Our starting design is a 75-residue minibinder that pairs its first strand with a strand of the target and lays its first helix across the neighbouring surface. The target is an ACT domain-containing protein from Actinomycetospora, or possibly one domain of it.

Target sequence: MTTLEPARTATPSTADVERAVNGPGRRPSRLPRPWTIVTTGGMPGVMTLASSLCELGYRVPDFSVDVHEGVSCSSVSCTVALTTGECSEFAEQLRLLPGVLSVEPY

Starting design: PPLSYQFKIRIDDEGAVAVDFEAVGRPSQLGDALQIRAEVLPIAAELIENYRRWARRAGLRRRYRLRVRTRIRLQ

Computed backbone of the complex, before any changes:
């Protein structure tokens, strides 16, 4: 990633800088990035997380869940297509969701 | 012991969708395991629809083919 942040509209972003640095006609790629997310609420909590990922517009090529009934937390492993600049926003958005205890890059 | 399960949903760039479901439990929990497996399908459907939106924006027309694999162990 570069230190340049050229304007595209009037709200420059990390994506705008990446496009400028990568040359004319290039766009930053969303690459599959692995995450571990801990949820509460059992299967309903997992379903809420999946729905939220889709409502937020993220592409999720891989979604894996381990659940033990009687245990309050479930472990979700997923791959999410993100640019470098989107990773922090993604993690913060998910941490604000009800029933999400942690969001960590894998 | 309580029912334990895991599932995995994978969607590749060719439109193949794999759902793998595994569960371990007591024989009396078979119905519960099958009900949970049925609840995985709406999750897969949402992820597939989101992929359709992405593919459409890239100008691609994909047919999505769903395969479900199940392994339930009763102890």
């Amino acid at each position: 990633m570069t230190t340049l942040e050229p304007a595209r509209t009037a709200t420059p972003s990390t994506a705008d800088v990446e496009r400028a640095v990568n040359g004319p006609g290039r766009r930053p790629s969303r690459l599959p990035r692995p995450w571990t997310i801990v949820t509460t609420g059992g299967m309903p909590g997992v379903m809420t997380l999946a729905s939220s990922l889709c409502e937020l517009g993220y592409r999720v090529p891989d979604f894996s869940v381990d659940v033990h009934e009687g245990v309050s937390c479930s472990s979700v492993s997923c791959t999410v297509a993100l640019t470098t600049g989107e990773c922090s926003e993604f993690a913060e958005q998910l941490r604000l969701l009800p029933g999400v205890l942690s969001v960590e890059p894998y | 012991p309580p029912l334990s399960y895991q599932f995995k949903i994978r969607i590749d760039d060719e439109g193949a969708v794999a759902v793998d479901f595994e569960a371990v439990g007591r024989p009396s929990q078979l119905g519960d395991a099958l009900q949970i497996r049925a609840e995985v399908l709406p999750i897969a459907a949402e992820l597939i629809e989101n992929y359709r939106r992405w593919a459409r924006r890239a100008g691609l027309r994909r047919r999505y083919r769903l395969r479900v694999r199940t392994r339930i162990r009763l102890q």

Binder residues 3 to 11 form backbone hydrogen bonds along the target from Glu69 to Pro61, while the binder's helix covers target Met47, Ser51, Cys54 and Phe63. Every structure and every verdict on binding here is computed, not measured.

We begin with Pro42Val, and predicted binding is stronger. Proline in the binder's helix has no consistent partner, whereas valine rests against target Met47, and binder Ile43 now reaches target Ala50. Removing proline may also steady the helix. This becomes the working design, on which we build.

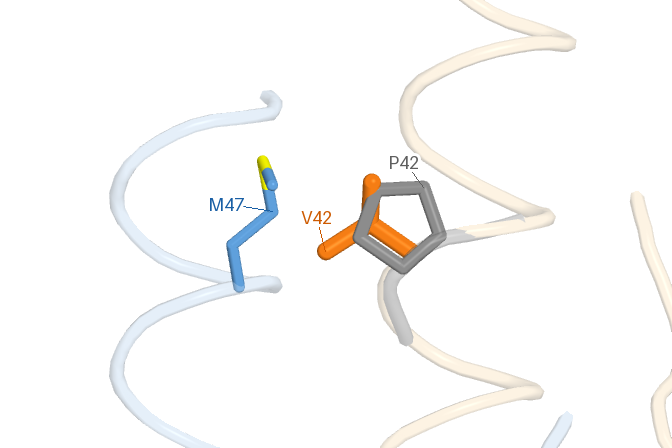
Pro42Val beside target Met47, with the old side chain gray, the new one orange and target residues blue. Throughout, dashed lines are the polar contacts of just the one model drawn; the description keeps to bonds found in a majority of the models.

Round two, Phe7Met + Ile9Asn + Arg10Phe + Glu46Gln, ranks far lower and is dropped. Before the change, the binder's Phe7 and Ile9 both lean on target Phe63, and its Glu46 hydrogen-bonds to target Ser51. Polar asparagine may suit that oily spot poorly, but the model cannot place the variant reliably, so the cause stays open.

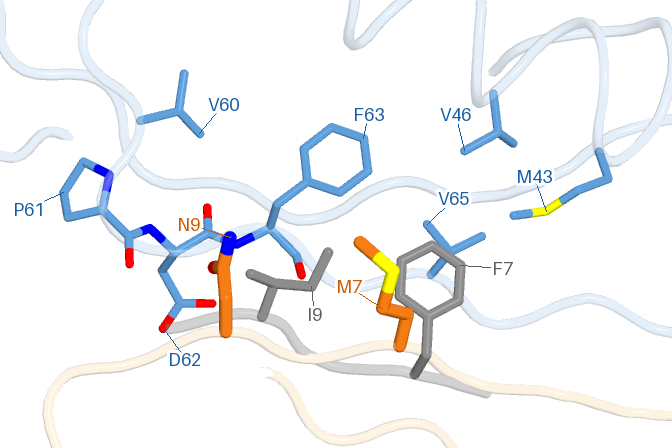
Phe7Met and Ile9Asn, overlaid on the earlier pose, near target Met43, Phe63 and Val65.

With Phe7Val + Arg10Thr + Ile11Val + Ile43Arg, the design is far less likely to bind, by the model. Again no trustworthy pose emerges. Binder Ile43 normally sits against target Met47, Ala50 and Phe63, plausibly a hostile place for a charge, though the strand substitutions could also contribute.

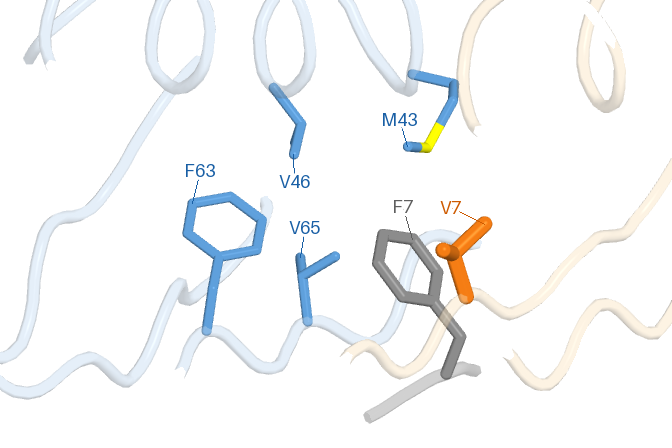
Phe7Val with target Met43, Val46, Phe63 and Val65.

Now take Phe7Ala alone: predicted binding is about the same. The binder's strand keeps its backbone bond to target Val65 but loses the ring's packing against Met43, Phe63 and Val65. New contacts from binder Gln6 to target Asp66 and from binder Ile43 to target Val46 may compensate. We keep phenylalanine.

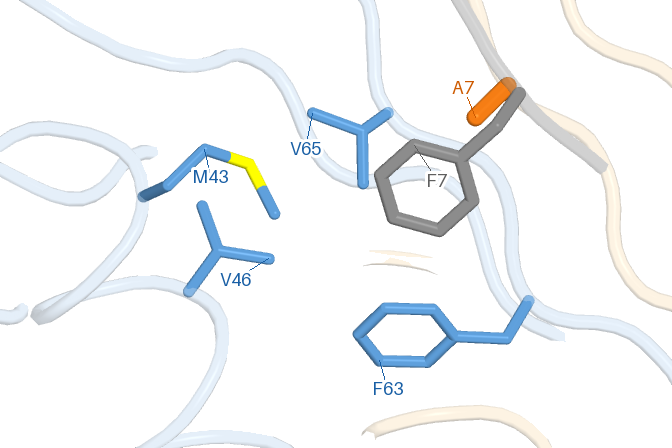
Phe7Ala facing target Met43, Val46, Phe63 and Val65.

At the same position, Phe7His is expected to reduce affinity sharply. The binder no longer finds a convincing placement. Since alanine is tolerated, lost packing alone seems insufficient; more likely, a polar ring is costly to bury in this hydrophobic patch.

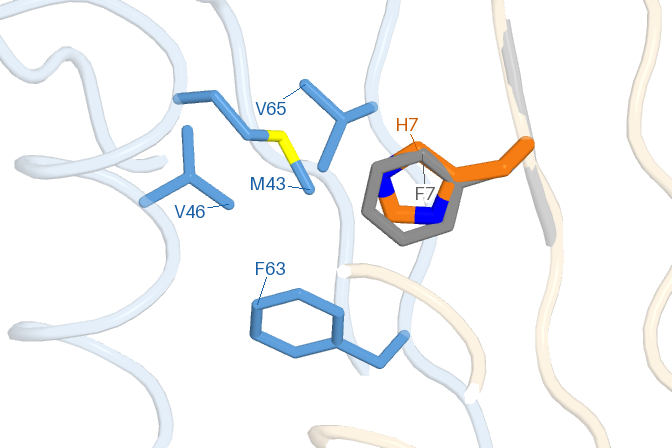
Phe7His, overlaid on the earlier pose, among target Met43, Val46, Phe63 and Val65.

Round six combines Leu3Arg + Gln29Lys + Leu47Tyr + Asn50Met and ranks lower. In the binder's helix, tyrosine adds contacts with target Ala50 and Cys54, but methionine gives up asparagine's hydrogen bond to the backbone of target Tyr58. Binder Ile43 also leaves target Phe63, so the bulkier tyrosine may be displacing its neighbour.

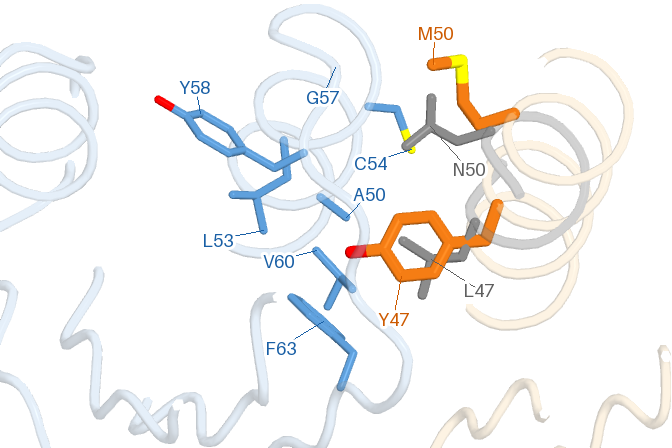
Leu47Tyr and Asn50Met near target Ala50, Cys54, Tyr58, Val60 and Phe63.

For Lys8Arg + Arg10Ile + Ile11Trp + Glu46Thr, predicted binding is much weaker. The binder's strand gains a salt bridge to target Asp62 and packing against Asp62 and Pro61. Its helix, however, loses the hydrogen bond to target Ser51 and the contact with Ala50. Those losses may outweigh the gains, but this round cannot separate them.

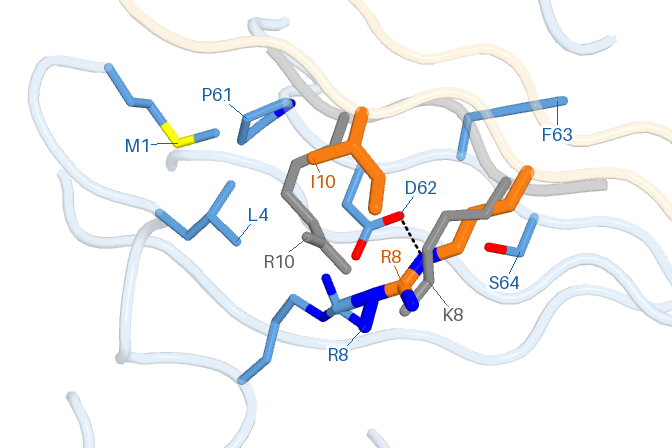
Lys8Arg and Arg10Ile opposite target Pro61, Asp62 and Ser64.

Next comes Tyr5Ile + Glu39Gln + Val42Leu + Asn50Leu, which ranks higher. Binder Leu50 trades a hydrogen bond for nonpolar contact with target Cys54 and Gly57, while binder Ile5 retains the backbone pairing with target Val67 without tyrosine's packing. The binder's Gln39 stays on target Met47, which its Leu42 only grazes, and hydrogen bonds appear to target His68 and Glu69. No single substitution can take the credit, and all four enter the working design.

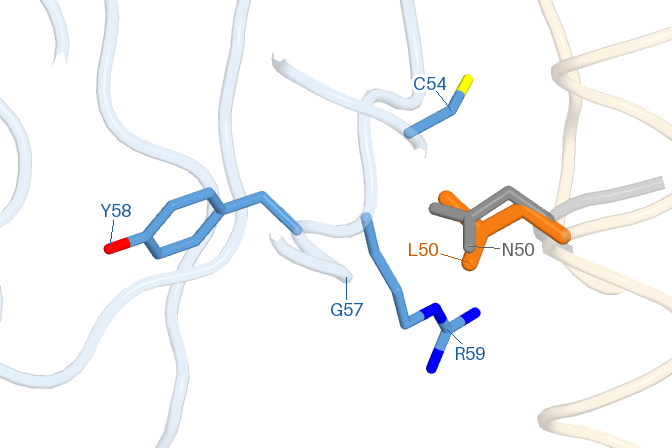
Asn50Leu beside target Cys54, Gly57, Tyr58 and Arg59.

Ile5Leu + Gln29Phe + Glu46Asn + Leu50Phe makes binding much less likely, by the model. The binder loses its side-chain hydrogen bonds from position 29 to target Glu69 and from 46 to target Ser51. Its new Phe50 reaches target Glu55, but its Ile43 comes away from target Ala50 and Phe63, suggesting a poorly seated helix.

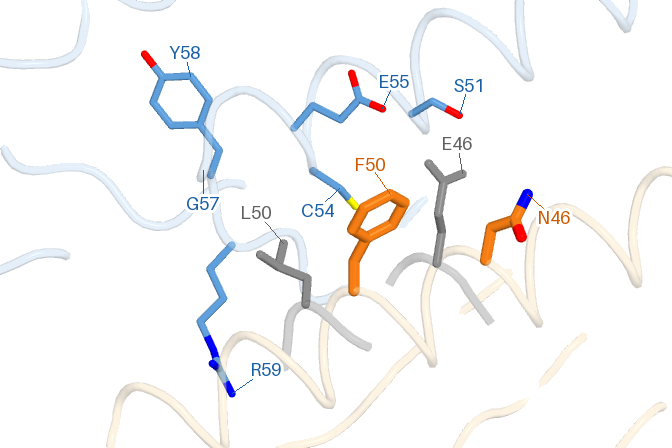
Leu50Phe and Glu46Asn near target Ser51, Cys54 and Glu55.

Round ten, Ile36Trp, leaves the ranking essentially unchanged. From the binder's helix, tryptophan extends beyond target Met43 to Pro44 and Met47. Meanwhile the bond to target Ser51 and some other helix packing disappear, apparently an even trade. Isoleucine stays.

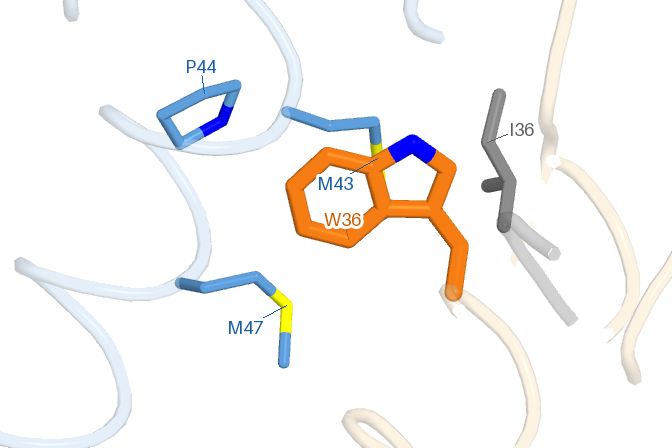
Ile36Trp with target Met43, Pro44 and Met47.

The combination Leu3Ala + Ile5Trp + Asp13Glu + Ile36Val is expected to reduce affinity. The pose shifts: binder Trp5 pairs with target Glu69 instead of Val67, and binder Phe7 with target Val67 instead of Val65. The binder's Glu13 preserves a salt bridge to target Arg59, but its shortened residues 3 and 36 largely lose their partners. The slipped strand is a plausible cause.

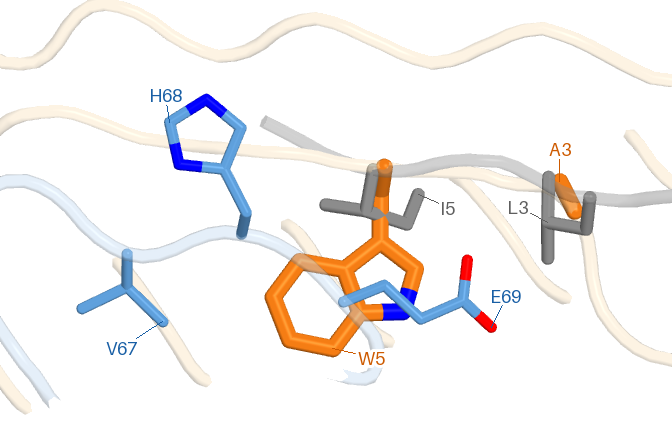
Ile5Trp and Leu3Ala by target Val67, His68 and Glu69, with the old binder overlaid on the new pose.

Phe7Trp, on its own, ranks lower. Tryptophan loses target Phe63 and moves its backbone pairing from target Val65 to Val67, while binder Leu3 gives up its bonds to target Glu69. Perhaps the larger ring fits only when the strand slides.

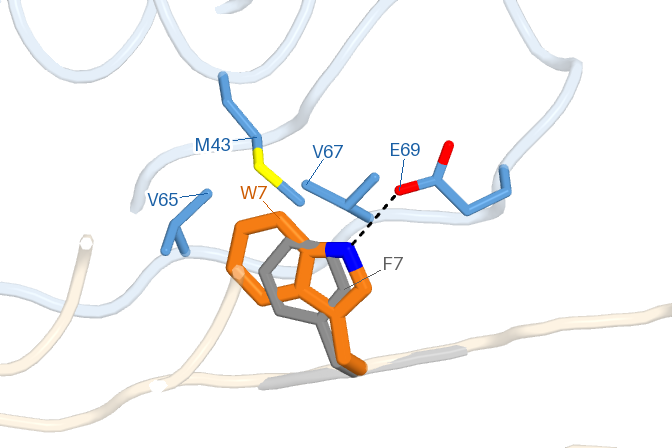
Phe7Trp near target Met43, Val65, Val67 and Glu69, with the old binder overlaid on the new pose.

With Ile5Tyr + Gln6Arg + Lys8Arg + Glu46Leu, predicted binding hardly moves. The arginines form salt bridges with target Asp66 and Asp62, and tyrosine settles against target Met43 and Val67. Leucine exchanges the hydrogen bond to target Ser51 for contact with Cys54. Gains and losses seem to cancel, and the working design stands.

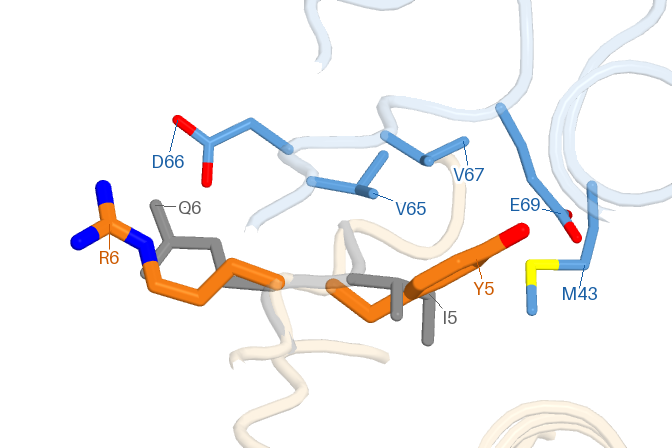
Ile5Tyr and Gln6Arg opposite target Met43, Asp66 and Val67.

Round fourteen is Ile5Lys, and it ranks far lower. The binder adopts a different pose, with lysine abandoning target Val67 for a backbone bond and a salt bridge to Glu69. The charge may draw the strand out of alignment, so a new salt bridge need not mean a better interface.

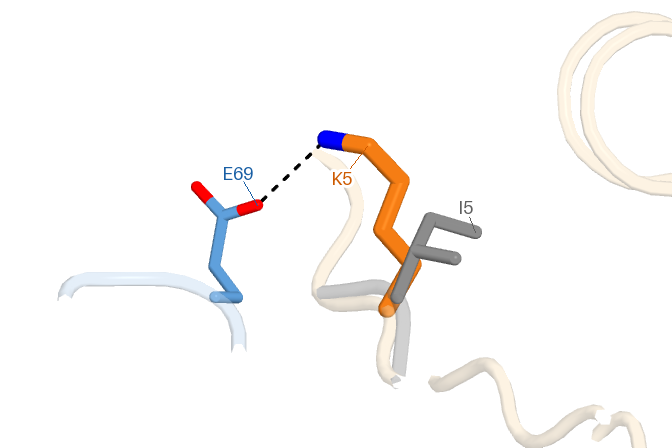
Ile5Lys and target Glu69, with the old binder overlaid on the new pose.

Phe7Leu gives weaker predicted binding. Leucine holds on to target Val65 but no longer reaches Met43 or Phe63, and binder Ile43 loses target Ala50. Alanine gives up even more packing without penalty, albeit in an earlier working design, so the contacts do not fully explain this.

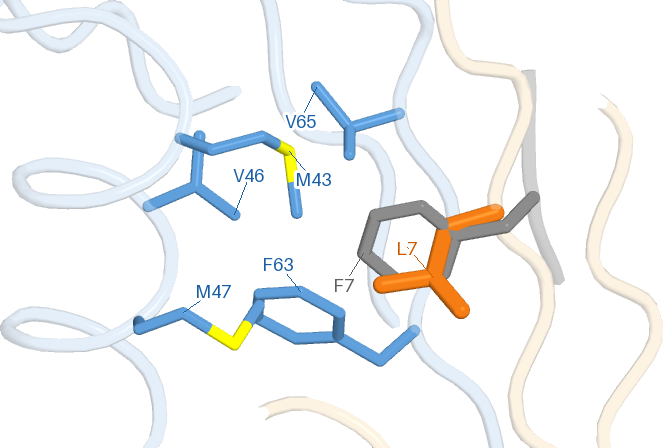
Phe7Leu among target Met43, Met47, Phe63 and Val65.

Lys8Arg, by itself, is expected to enhance affinity. Like lysine, arginine lies against target Ser64, but it also forms a salt bridge with target Asp62, probably helped by its longer reach and broad charged tip. Binder Tyr51 loses a hydrogen bond to the backbone of target Val60. We keep this substitution, whose benefit was presumably masked by its companions in rounds seven and thirteen.

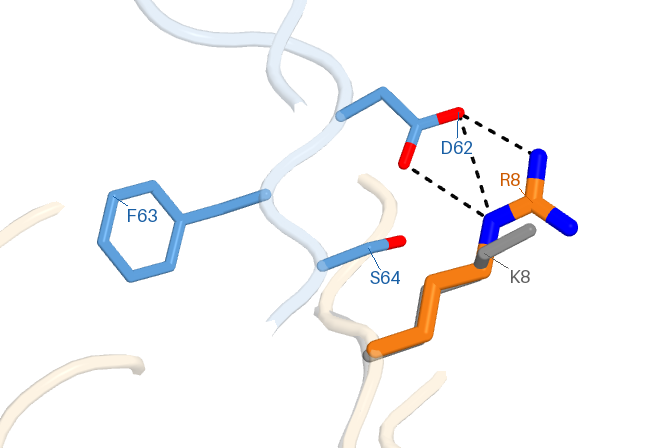
Lys8Arg opposite target Asp62, Phe63 and Ser64.

That gives the best design of the series, Tyr5Ile + Lys8Arg + Glu39Gln + Pro42Leu + Asn50Leu relative to the start. It ranks far above the starting design, with a confidently predicted interface.

Final design: PPLSIQFRIRIDDEGAVAVDFEAVGRPSQLGDALQIRAQVLLIAAELIELYRRWARRAGLRRRYRLRVRTRIRLQ

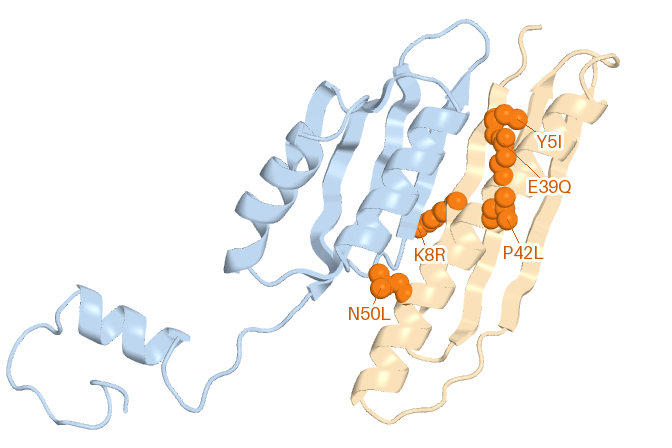
The final complex, target pale blue and binder pale orange, with side chains that differ from the start as orange spheres.

So what does this target want? The predictions favor a strand held in register, with binder positions 3, 5, 7, 9 and 11 pairing with target Glu69, Val67, Val65, Phe63 and Pro61. They favor arginine at binder position 8, facing target Asp62, and accept isoleucine or tyrosine at 5. Nothing tried at 7 beats phenylalanine, although alanine matches it.

Along the binder's helix, they favor valine over proline at 42, and the best design carries leucine there. Hydrophobic side chains at 36, 43, 47 and 50 cover the target from Met43 to Val60. Binder Glu46, bonded to target Ser51, looks worth keeping, though it is never changed alone. The predictions argue against histidine, leucine or tryptophan at 7, lysine at 5, and extra contacts that come at the price of sliding the strand or unseating the helix.